User: The surface this nanobody covers is a helix, its trailing loop and the neighboring strands of DNA-directed RNA polymerase subunit epsilon from Staphylococcaceae. Numbering is sequential along each chain, with no antibody scheme.

Target: MAIFKVFFQEVNNKRIIRETTRTRYFEANSESEVRVALKGEDYNIEFVQELSPEHLQYEEANNPDYKVENV

Starting nanobody: QVQLQESGGGLVQAGGSLRLSCVASGRTISDLNMVWFRQAPGKERKFVAAITRRNTYYAESVKGRFTISRDNAKNTVHLQMNSLKPEDTAVYYCHSDDYRRYENYWGKGTQVTVSS

Predicted starting complex, target first:
């Protein structure tokens, strides 16, 4: 299990409806699991990052909306 | 729009030093968290270091060798890289998080190559 940060934009009918890139965090076994879990969402996924311990410390301390979701 | 531009990359022998710079425009860096990532050939982008208003953060592999700092007057973040190793070879990217606006920005990257 690892924690992944997903960078995405919201879409409707495959068109981007919000220009700002949003992020969500998931605990999963792989990036593929995260992408499968998000198939039902209306997202354009820009990329997915696996968080190292020090990267996680930075995200947890500095993102007030930090919340890890399970796939 | 925030724009980030890296510079200072190059070829250096193992044990040497380089200083990377990232100049921001569009916003004052004192309002932003500033992060360095690196991407080795065939690998994913990995966290290197971050600087916020109050704290700095470093990947374990670079602690004691790299120092992140900022110059608010020049709207610039620096990464001082000492005791460089071949494993440090990568494209280094500057990244800015603005969690209050739910935005983030990436530079185009600067190549660092460390030879034996």
């Amino acid at each position: 299990m690892a924690i992944f940060k997903v960078f995405f934009q919201e879409v409707n009918n495959k068109r981007i409806i919000r220009e700002t890139t949003r992020t969500r965090y998931f605990e999963a076994n792989s990036e593929s699991e995260v992408r499968v879990a998000l198939k039902g969402e209306d997202y354009n996924i820009e990329f997915v990052q696996e968080l190292s311990p020090e990267h996680l410390q930075y995200e947890e301390a500095n993102n007030p909306d930090y919340k890890v979701e399970n796939v | 729009q925030v724009q980030l531009q890296e510079s200072g990359g190059g070829l250096v022998q193992a044990g040497g030093s380089l200083r990377l710079s990232c100049v921001a425009s569009g916003r004052t860096i004192s309002d932003l968290n500033m992060v360095w990532f690196r991407q080795a050939p065939g690998k994913e982008r990995k966290f290197v270091a971050a600087i916020t208003r109050r704290n700095t953060y470093y990947a374990e592999s670079v602690k004691g060798r790299f120092t992140i700092s900022r110059d608010n007057a020049k709207n610039t973040v620096h990464l001082q890289m000492n005791s460089l190793k071949p494993e440090d070879t990568a494209v280094y990217y500057c990244h800015s998080d603005d969690y209050r606006r739910y935005e983030n920005y990436w530079g185009k990257g600067t190549q660092v190559t460390v030879s034996s």

Expert: The target's helix presents Y58 to the binder's N33, V35, F47, A50, T52 and Y57, while CDR3 reaches the strands and loops alongside. All structures and outcomes here are computed, not measured. Each step is compared with the parent sequence, the best design so far.

User: Should V35I with E103S be avoided?

Expert: Not necessarily; the prediction is neutral, so the parent sequence stays. In CDR1, isoleucine meets the target's Y58 as valine does. In CDR3, the shorter serine gives up packing on the target's T20. The binder's Y102 trades its hydrogen bond to the target's D65 for a backbone one with T21, so gains and losses may cancel.

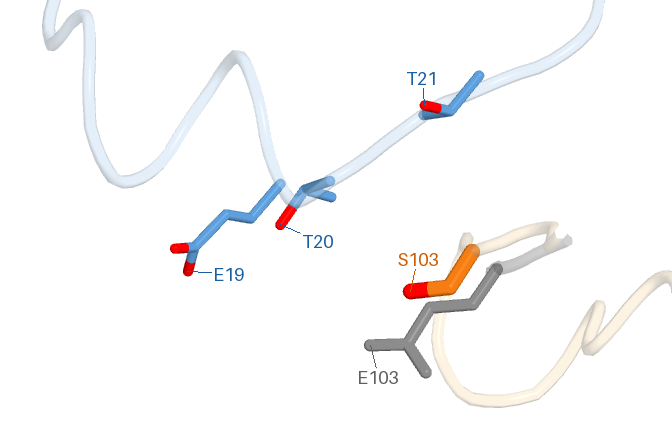
E103S near the target's E19, T20 and T21, with the old side chain gray, the new one orange and target residues blue. Here and below, any dashes link polar atoms that lie close in one sampled model; the text follows the consensus of the predictions, so the two can differ.

User: Any binding penalty from D97G with N104D?

Expert: Yes, a predicted penalty. In CDR3, glycine loses aspartate's salt bridge to the target's K5 and hydrogen bond to its Y58. The binder's D104 still touches the target's F7, but puts a charge beside a nonpolar ring. Either mutation could be responsible.

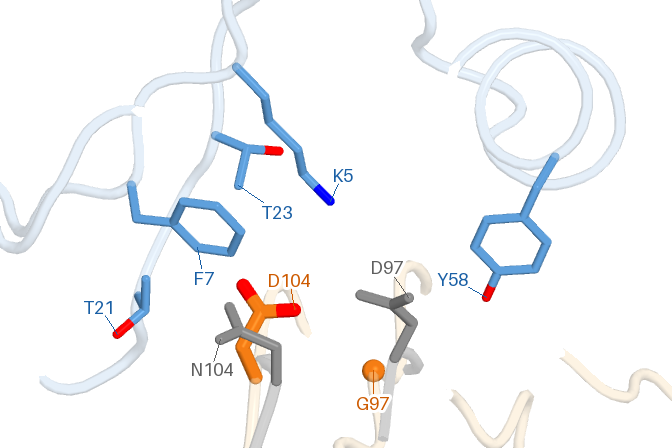
N104D and D97G with the target's K5, F7, T21, T23 and Y58.

User: Tell me plainly whether A50S, Y58L and Y99S together help or harm binding.

Expert: They harm it, in the prediction. The binder's Y99 lies against the target's N62, N63 and P64 and hydrogen-bonds to E59; serine only grazes P64. That is the most visible loss, since the CDR2 mutations leave their contacts much as they are.

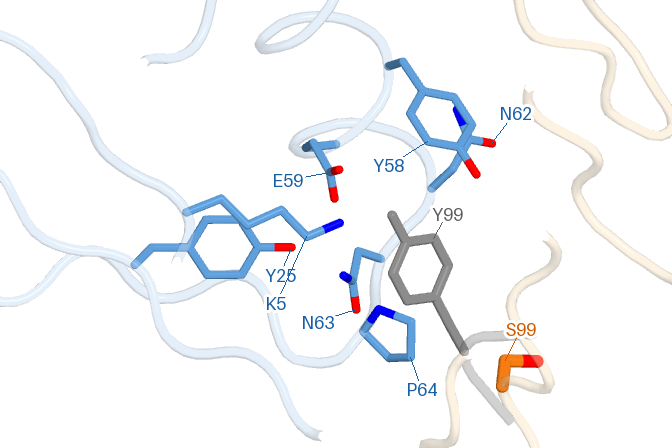
Y99S with the target's E59, N62, N63 and P64.

User: Would A50N with E103F likely compromise the binder's hold?

Expert: Yes, the predicted hold is far worse, with no reliable binding geometry. The binder's small A50 sits against the target's Y58, where asparagine may not fit. Phenylalanine also replaces the glutamate beside the target's T20, and the effects cannot be separated.

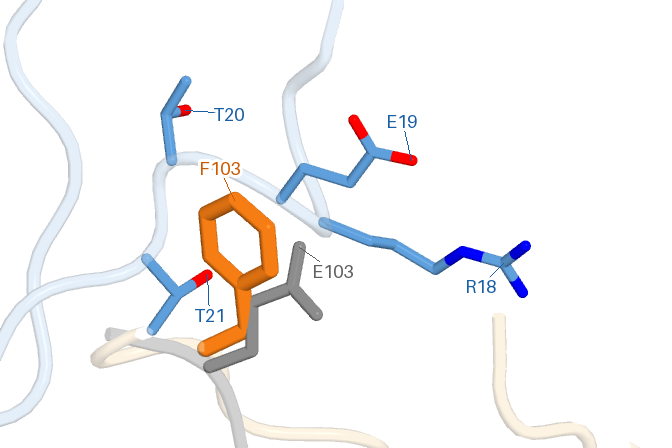
E103F near the target's R18, E19, T20 and T21.

User: Before I put Y58R and D97Q on the order sheet, do they hurt binding?

Expert: No, they are predicted to help, and this becomes the parent sequence. The binder's Q97 keeps the hydrogen bond to the target's Y58 and also packs against it. The salt bridge to the target's K5 goes, but so does a like charge near its E59. The binder's R58 only skims the target's E54, though its positive charge may suit this acidic helix.

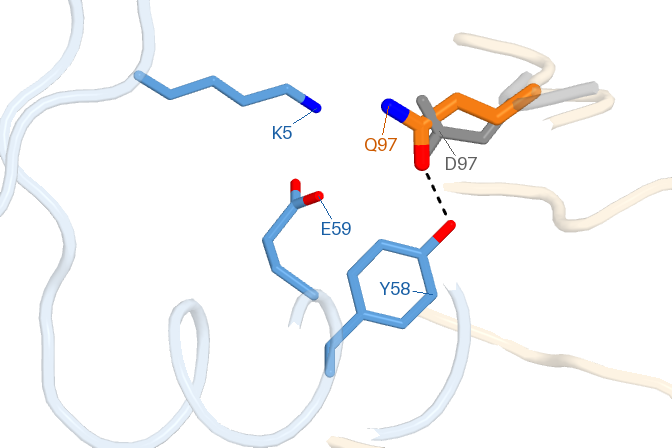
D97Q with the target's K5, Y58 and E59.

User: Should N33Y with Y57G be avoided?

Expert: Yes, predicted binding drops sharply, and no convincing complex emerges. Glycine removes the CDR2 ring that rests on the target's Q57 and Y58 and hydrogen-bonds to N62. Tyrosine at the binder's position 33 may also crowd the target's Y58.

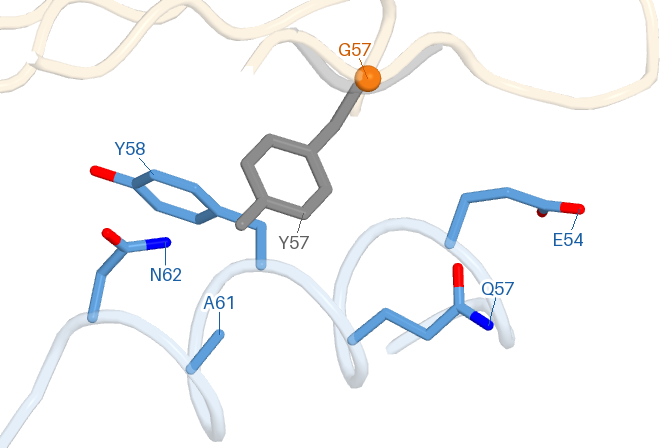
Y57G laid onto the earlier design's pose, with the target's Q57, Y58 and N62.

User: Any binding penalty from R58K with A59S?

Expert: None predicted, and no bonus either, so neither is kept. Both CDR2 positions only brush the target's E54, before and after, and lysine preserves the positive charge.

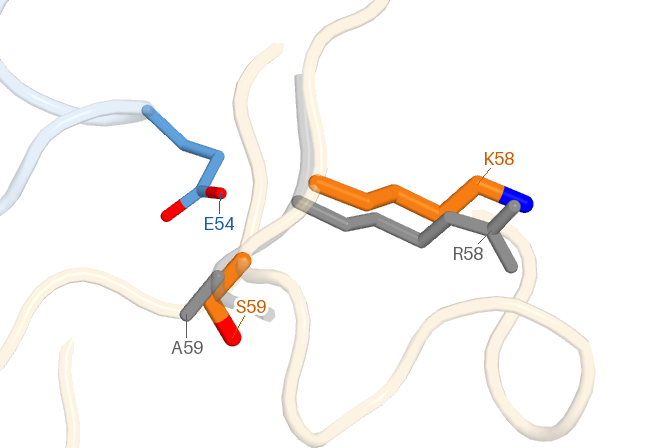
R58K and A59S near the target's E54.

User: Tell me plainly whether N55G, R58Y and Q97E help or harm.

Expert: Neither, really, by the prediction, and the parent sequence stands. The binder's E97 forms a salt bridge to the target's K5 but brings a negative charge back near E59. Positions 55 and 58 remain peripheral. Nearby in CDR2, T52 gains a hydrogen bond to the target's N62 and R54 to the backbone of A61, without a net benefit.

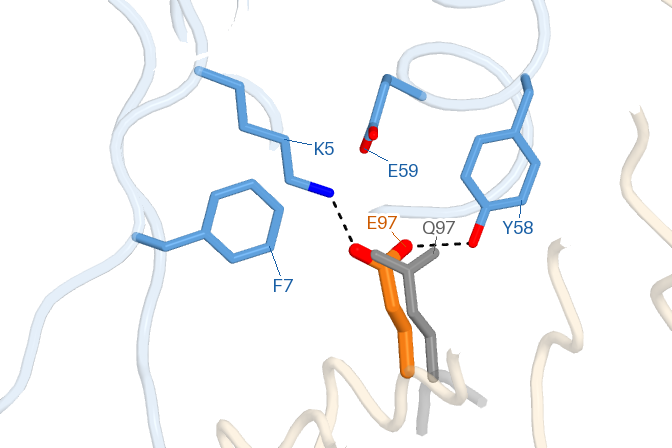
Q97E with the target's K5, F7, Y58 and E59.

User: Would A50P with R58F likely compromise the hold?

Expert: Yes, the modelled hold weakens. Proline still touches the target's Y58, but the binder's N33 and T52 come away from that ring, and its Y57 loses the hydrogen bond to the target's N62. Proline may distort the pocket; the binder's F58, like arginine, hardly reaches the target.

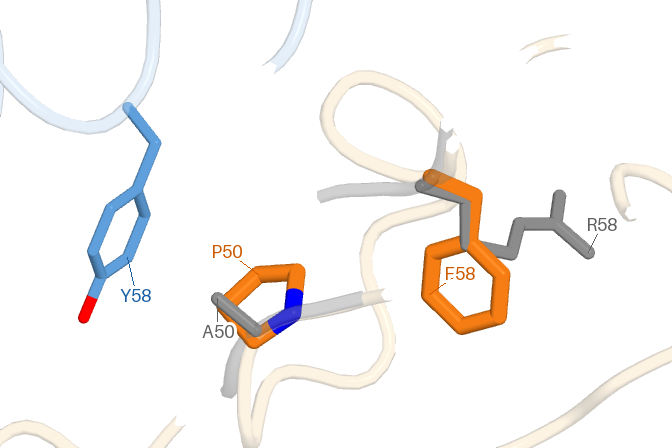
A50P and R58F with the target's Y58.

User: Before I order Y57R, Y99M and Y102R, do they hurt binding?

Expert: Yes, predicted binding suffers badly, leaving no trustworthy pose. The binder loses the rings that cover the target's Q57 and Y58, its N62 and N63, and its R22. Flexible side chains probably replace those flat surfaces poorly, though no single mutation can be blamed.

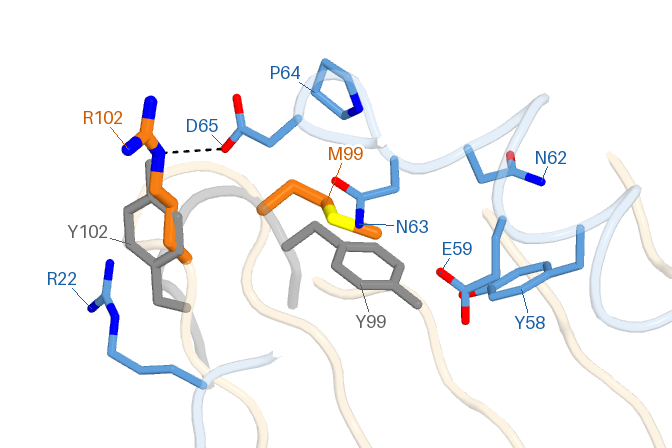
Y99M and Y102R with the target's R22, E59, N62, N63 and D65.

User: Should N55G, A59V and Y102F be avoided?

Expert: No, they boost predicted binding and are carried forward. In CDR3, F102 gives up the hydrogen bond to the target's D65, keeps R22, and adds packing on T20 and a backbone hydrogen bond with T21. The binder's V59 touches the target only lightly. G55 makes no steady contact, yet the CDR2 bonds to the target's N62 and A61 reappear, as in the earlier step with N55G. Glycine may let that loop settle closer.

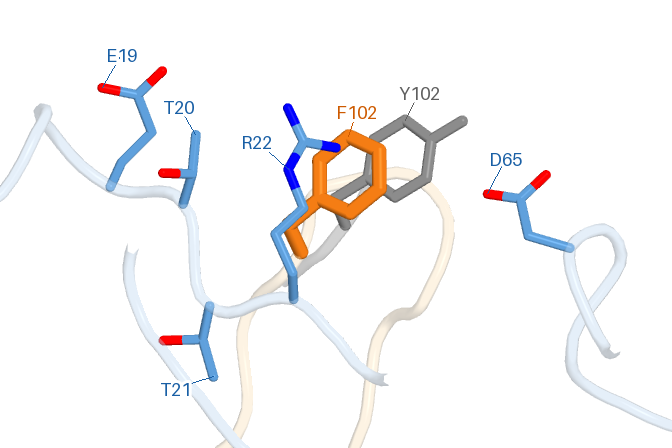
Y102F with the target's T20, T21, R22 and D65.

User: Any binding penalty from N33G, A50E and V59R?

Expert: Yes, a large predicted penalty, with no dependable placement of the binder. Glycine removes a side chain lining the pocket for the target's Y58, and glutamate probably forces bulk and charge into it. Arginine lands at the rim, near the target's E54, with unknown effect.

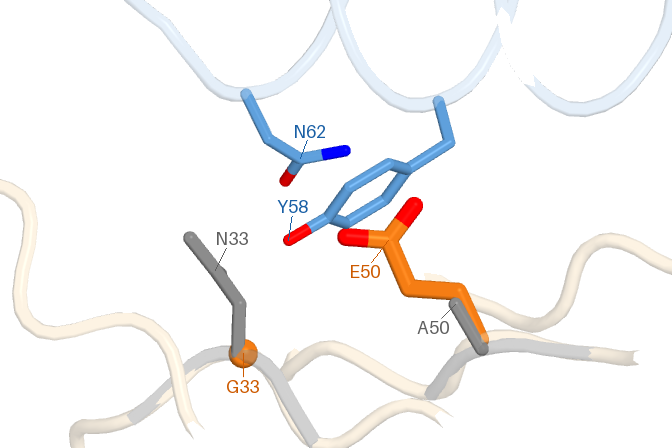
A50E and N33G laid onto the earlier design's pose, with the target's Y58 and N62.

User: Tell me plainly whether V35S, V59I and F102M help or harm.

Expert: They harm predicted binding. Serine scarcely reaches the target's Y58, which valine packs against. Methionine leaves the target's T20, T21 and R22 for D65, and the binder's Y99 loses its hydrogen bonds. Isoleucine stays peripheral, so the other mutations are likelier causes.

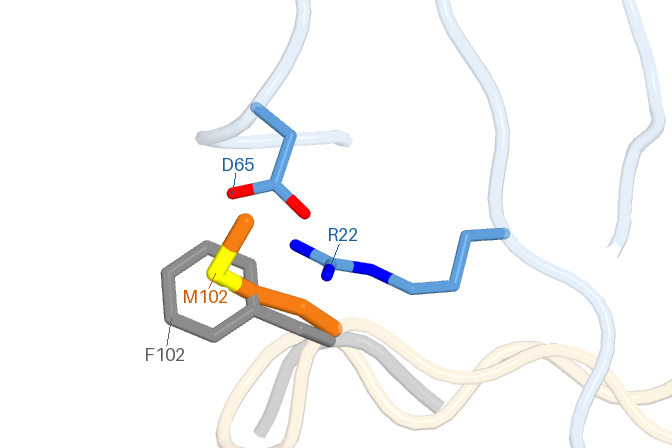
F102M with the target's R22 and D65, the old binder laid onto the new pose.

User: Would Y99G with F102Y likely compromise the hold?

Expert: Yes, a looser hold is expected. Glycine loses the packing on the target's N62 and N63 and the hydrogen bonds to K5 and E59. The binder's Y102 retains only the target's R22, and its N104 leaves F7, suggesting a wider shift in CDR3.

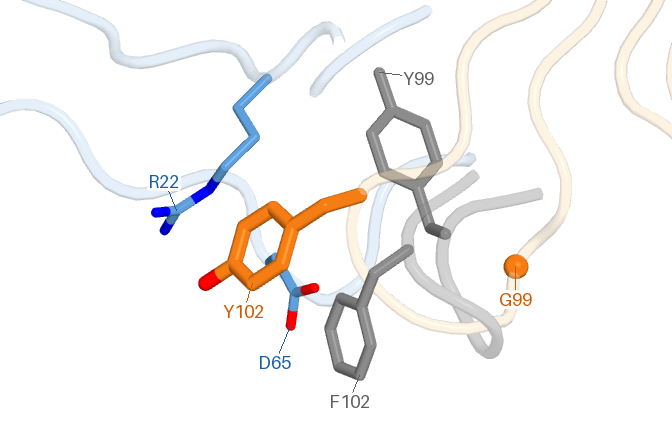
Y99G and F102Y with the target's R22 and D65, the old binder laid onto the new pose.

User: Before T52V and V59K go on the order sheet, do they hurt binding?

Expert: Yes, binding suffers in the model. Valine has threonine's shape and still packs on the target's Y58 and N62, but lacks the hydroxyl to hydrogen-bond with N62. The binder's R54 also stops packing on the target's A61. Lysine only grazes the target's E54, so the missing hydroxyl is a plausible cause.

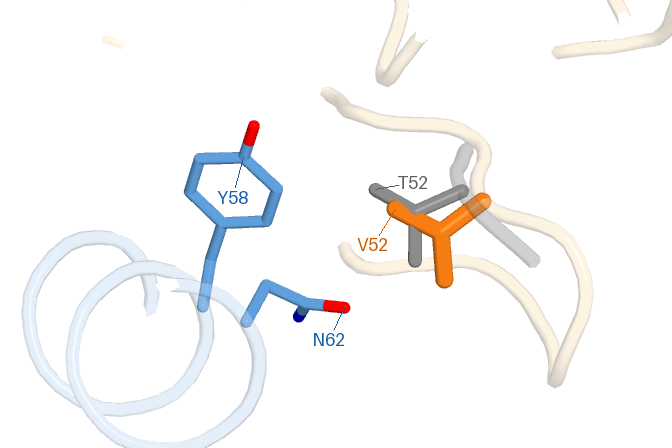
T52V with the target's Y58 and N62.

User: Should N33A, Y99F and F102Y be avoided?

Expert: As a set, yes; predicted binding drops. Alanine still touches the target's Y58. The binder's F99 loses tyrosine's hydrogen bonds but packs broadly, from the target's Y58 to P64, while its Y102 swings from the target's T20 and R22 to D65. These contacts don't single out a cause.

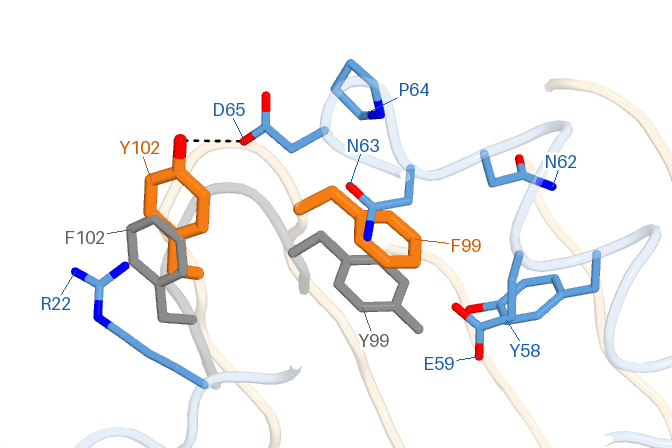
Y99F and F102Y with the target's R22, Y58, N62, P64 and D65.

User: Any binding penalty from R58N with F102Y?

Expert: None predicted, and no bonus, so the parent sequence stays. Here tyrosine makes the same contacts with the target's T20, T21 and R22 as phenylalanine, so either ring seems acceptable. Asparagine barely reaches the target's E54, and the binder's positive charge there appears dispensable.

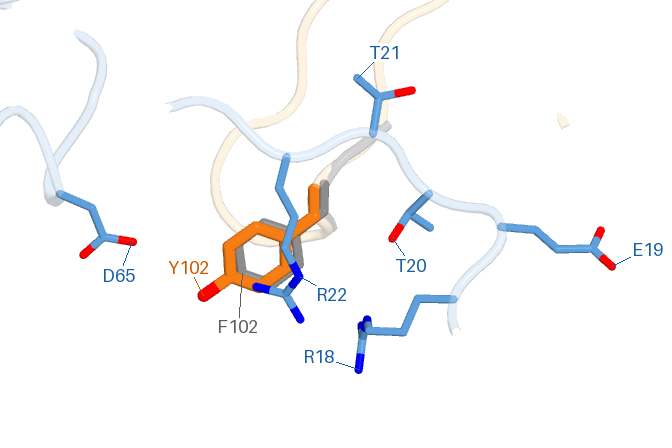
F102Y with the target's T20, T21 and R22.

User: Tell me plainly whether Y99F with N104I helps or harms.

Expert: It helps, by the prediction, and becomes the parent sequence. Isoleucine keeps contact with the target's F7 and adds T21, a nonpolar fit that probably suits this patch better than asparagine. The binder's F99 stays on the target's N62 and N63 without tyrosine's hydrogen bonds, and its Q97 gains one to T23. Neither mutation is tested alone.

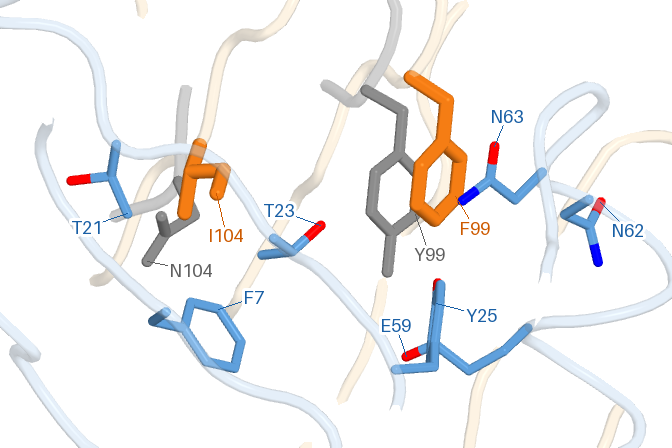
Y99F and N104I with the target's F7, T21, T23, N62 and N63.

User: Would V35M, F99L and F102E likely compromise the hold?

Expert: Yes, severely, in the prediction. Leucine and glutamate make no lasting contact where the rings cover the target's N62, N63 and R22, and the binder's Q97 loses its bonds to the target's K5 and T23. Methionine still meets the target's Y58, but may nudge the binder's F47 off it.

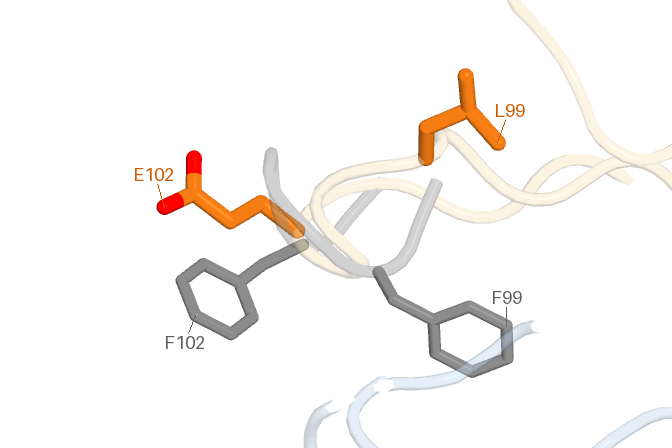
F99L and F102E, the old binder laid onto the new pose, with no target residue close enough to draw.

User: Which design comes out best overall?

Expert: The one carrying N55G, Y58R, A59V, D97Q, Y99F, Y102F and N104I. Its predicted binding is far better than the start's, with a confidently modelled interface.

Final nanobody: QVQLQESGGGLVQAGGSLRLSCVASGRTISDLNMVWFRQAPGKERKFVAAITRRGTYRVESVKGRFTISRDNAKNTVHLQMNSLKPEDTAVYYCHSQDFRRFEIYWGKGTQVTVSS

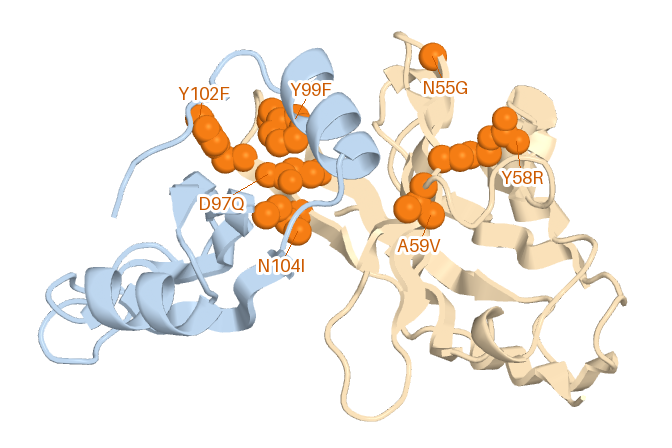
The whole final complex, target pale blue and binder pale orange, with side chains that differ from the start as orange spheres.

User: What does this target want from a binder?

Expert: The predictions favor a snug pocket around the target's Y58, built from the binder's N33, V35, F47, A50, T52 and Y57. That means alanine at 50, valine or isoleucine at 35, a ring at 57, and a hydroxyl at 52 to meet the target's N62. Glycine at 55 accompanies extra CDR2 hydrogen bonds, while the binder's 58 and 59 are peripheral. Its framework F37 and W106 cover the target's Q49, H55 and F47.

In CDR3, they favor a hydrogen-bonding side chain such as glutamine at 97, aromatic rings at 99 and 102 against the target's N62, N63 and R22, and isoleucine at 104 on its F7 and T21. Since the mutations come in groups, these preferences are inferences. The predictions argue against crowding or hollowing out the pocket for the target's Y58, putting a charge against its F7, and replacing the binder's rings at 57, 99 or 102 with small or flexible side chains.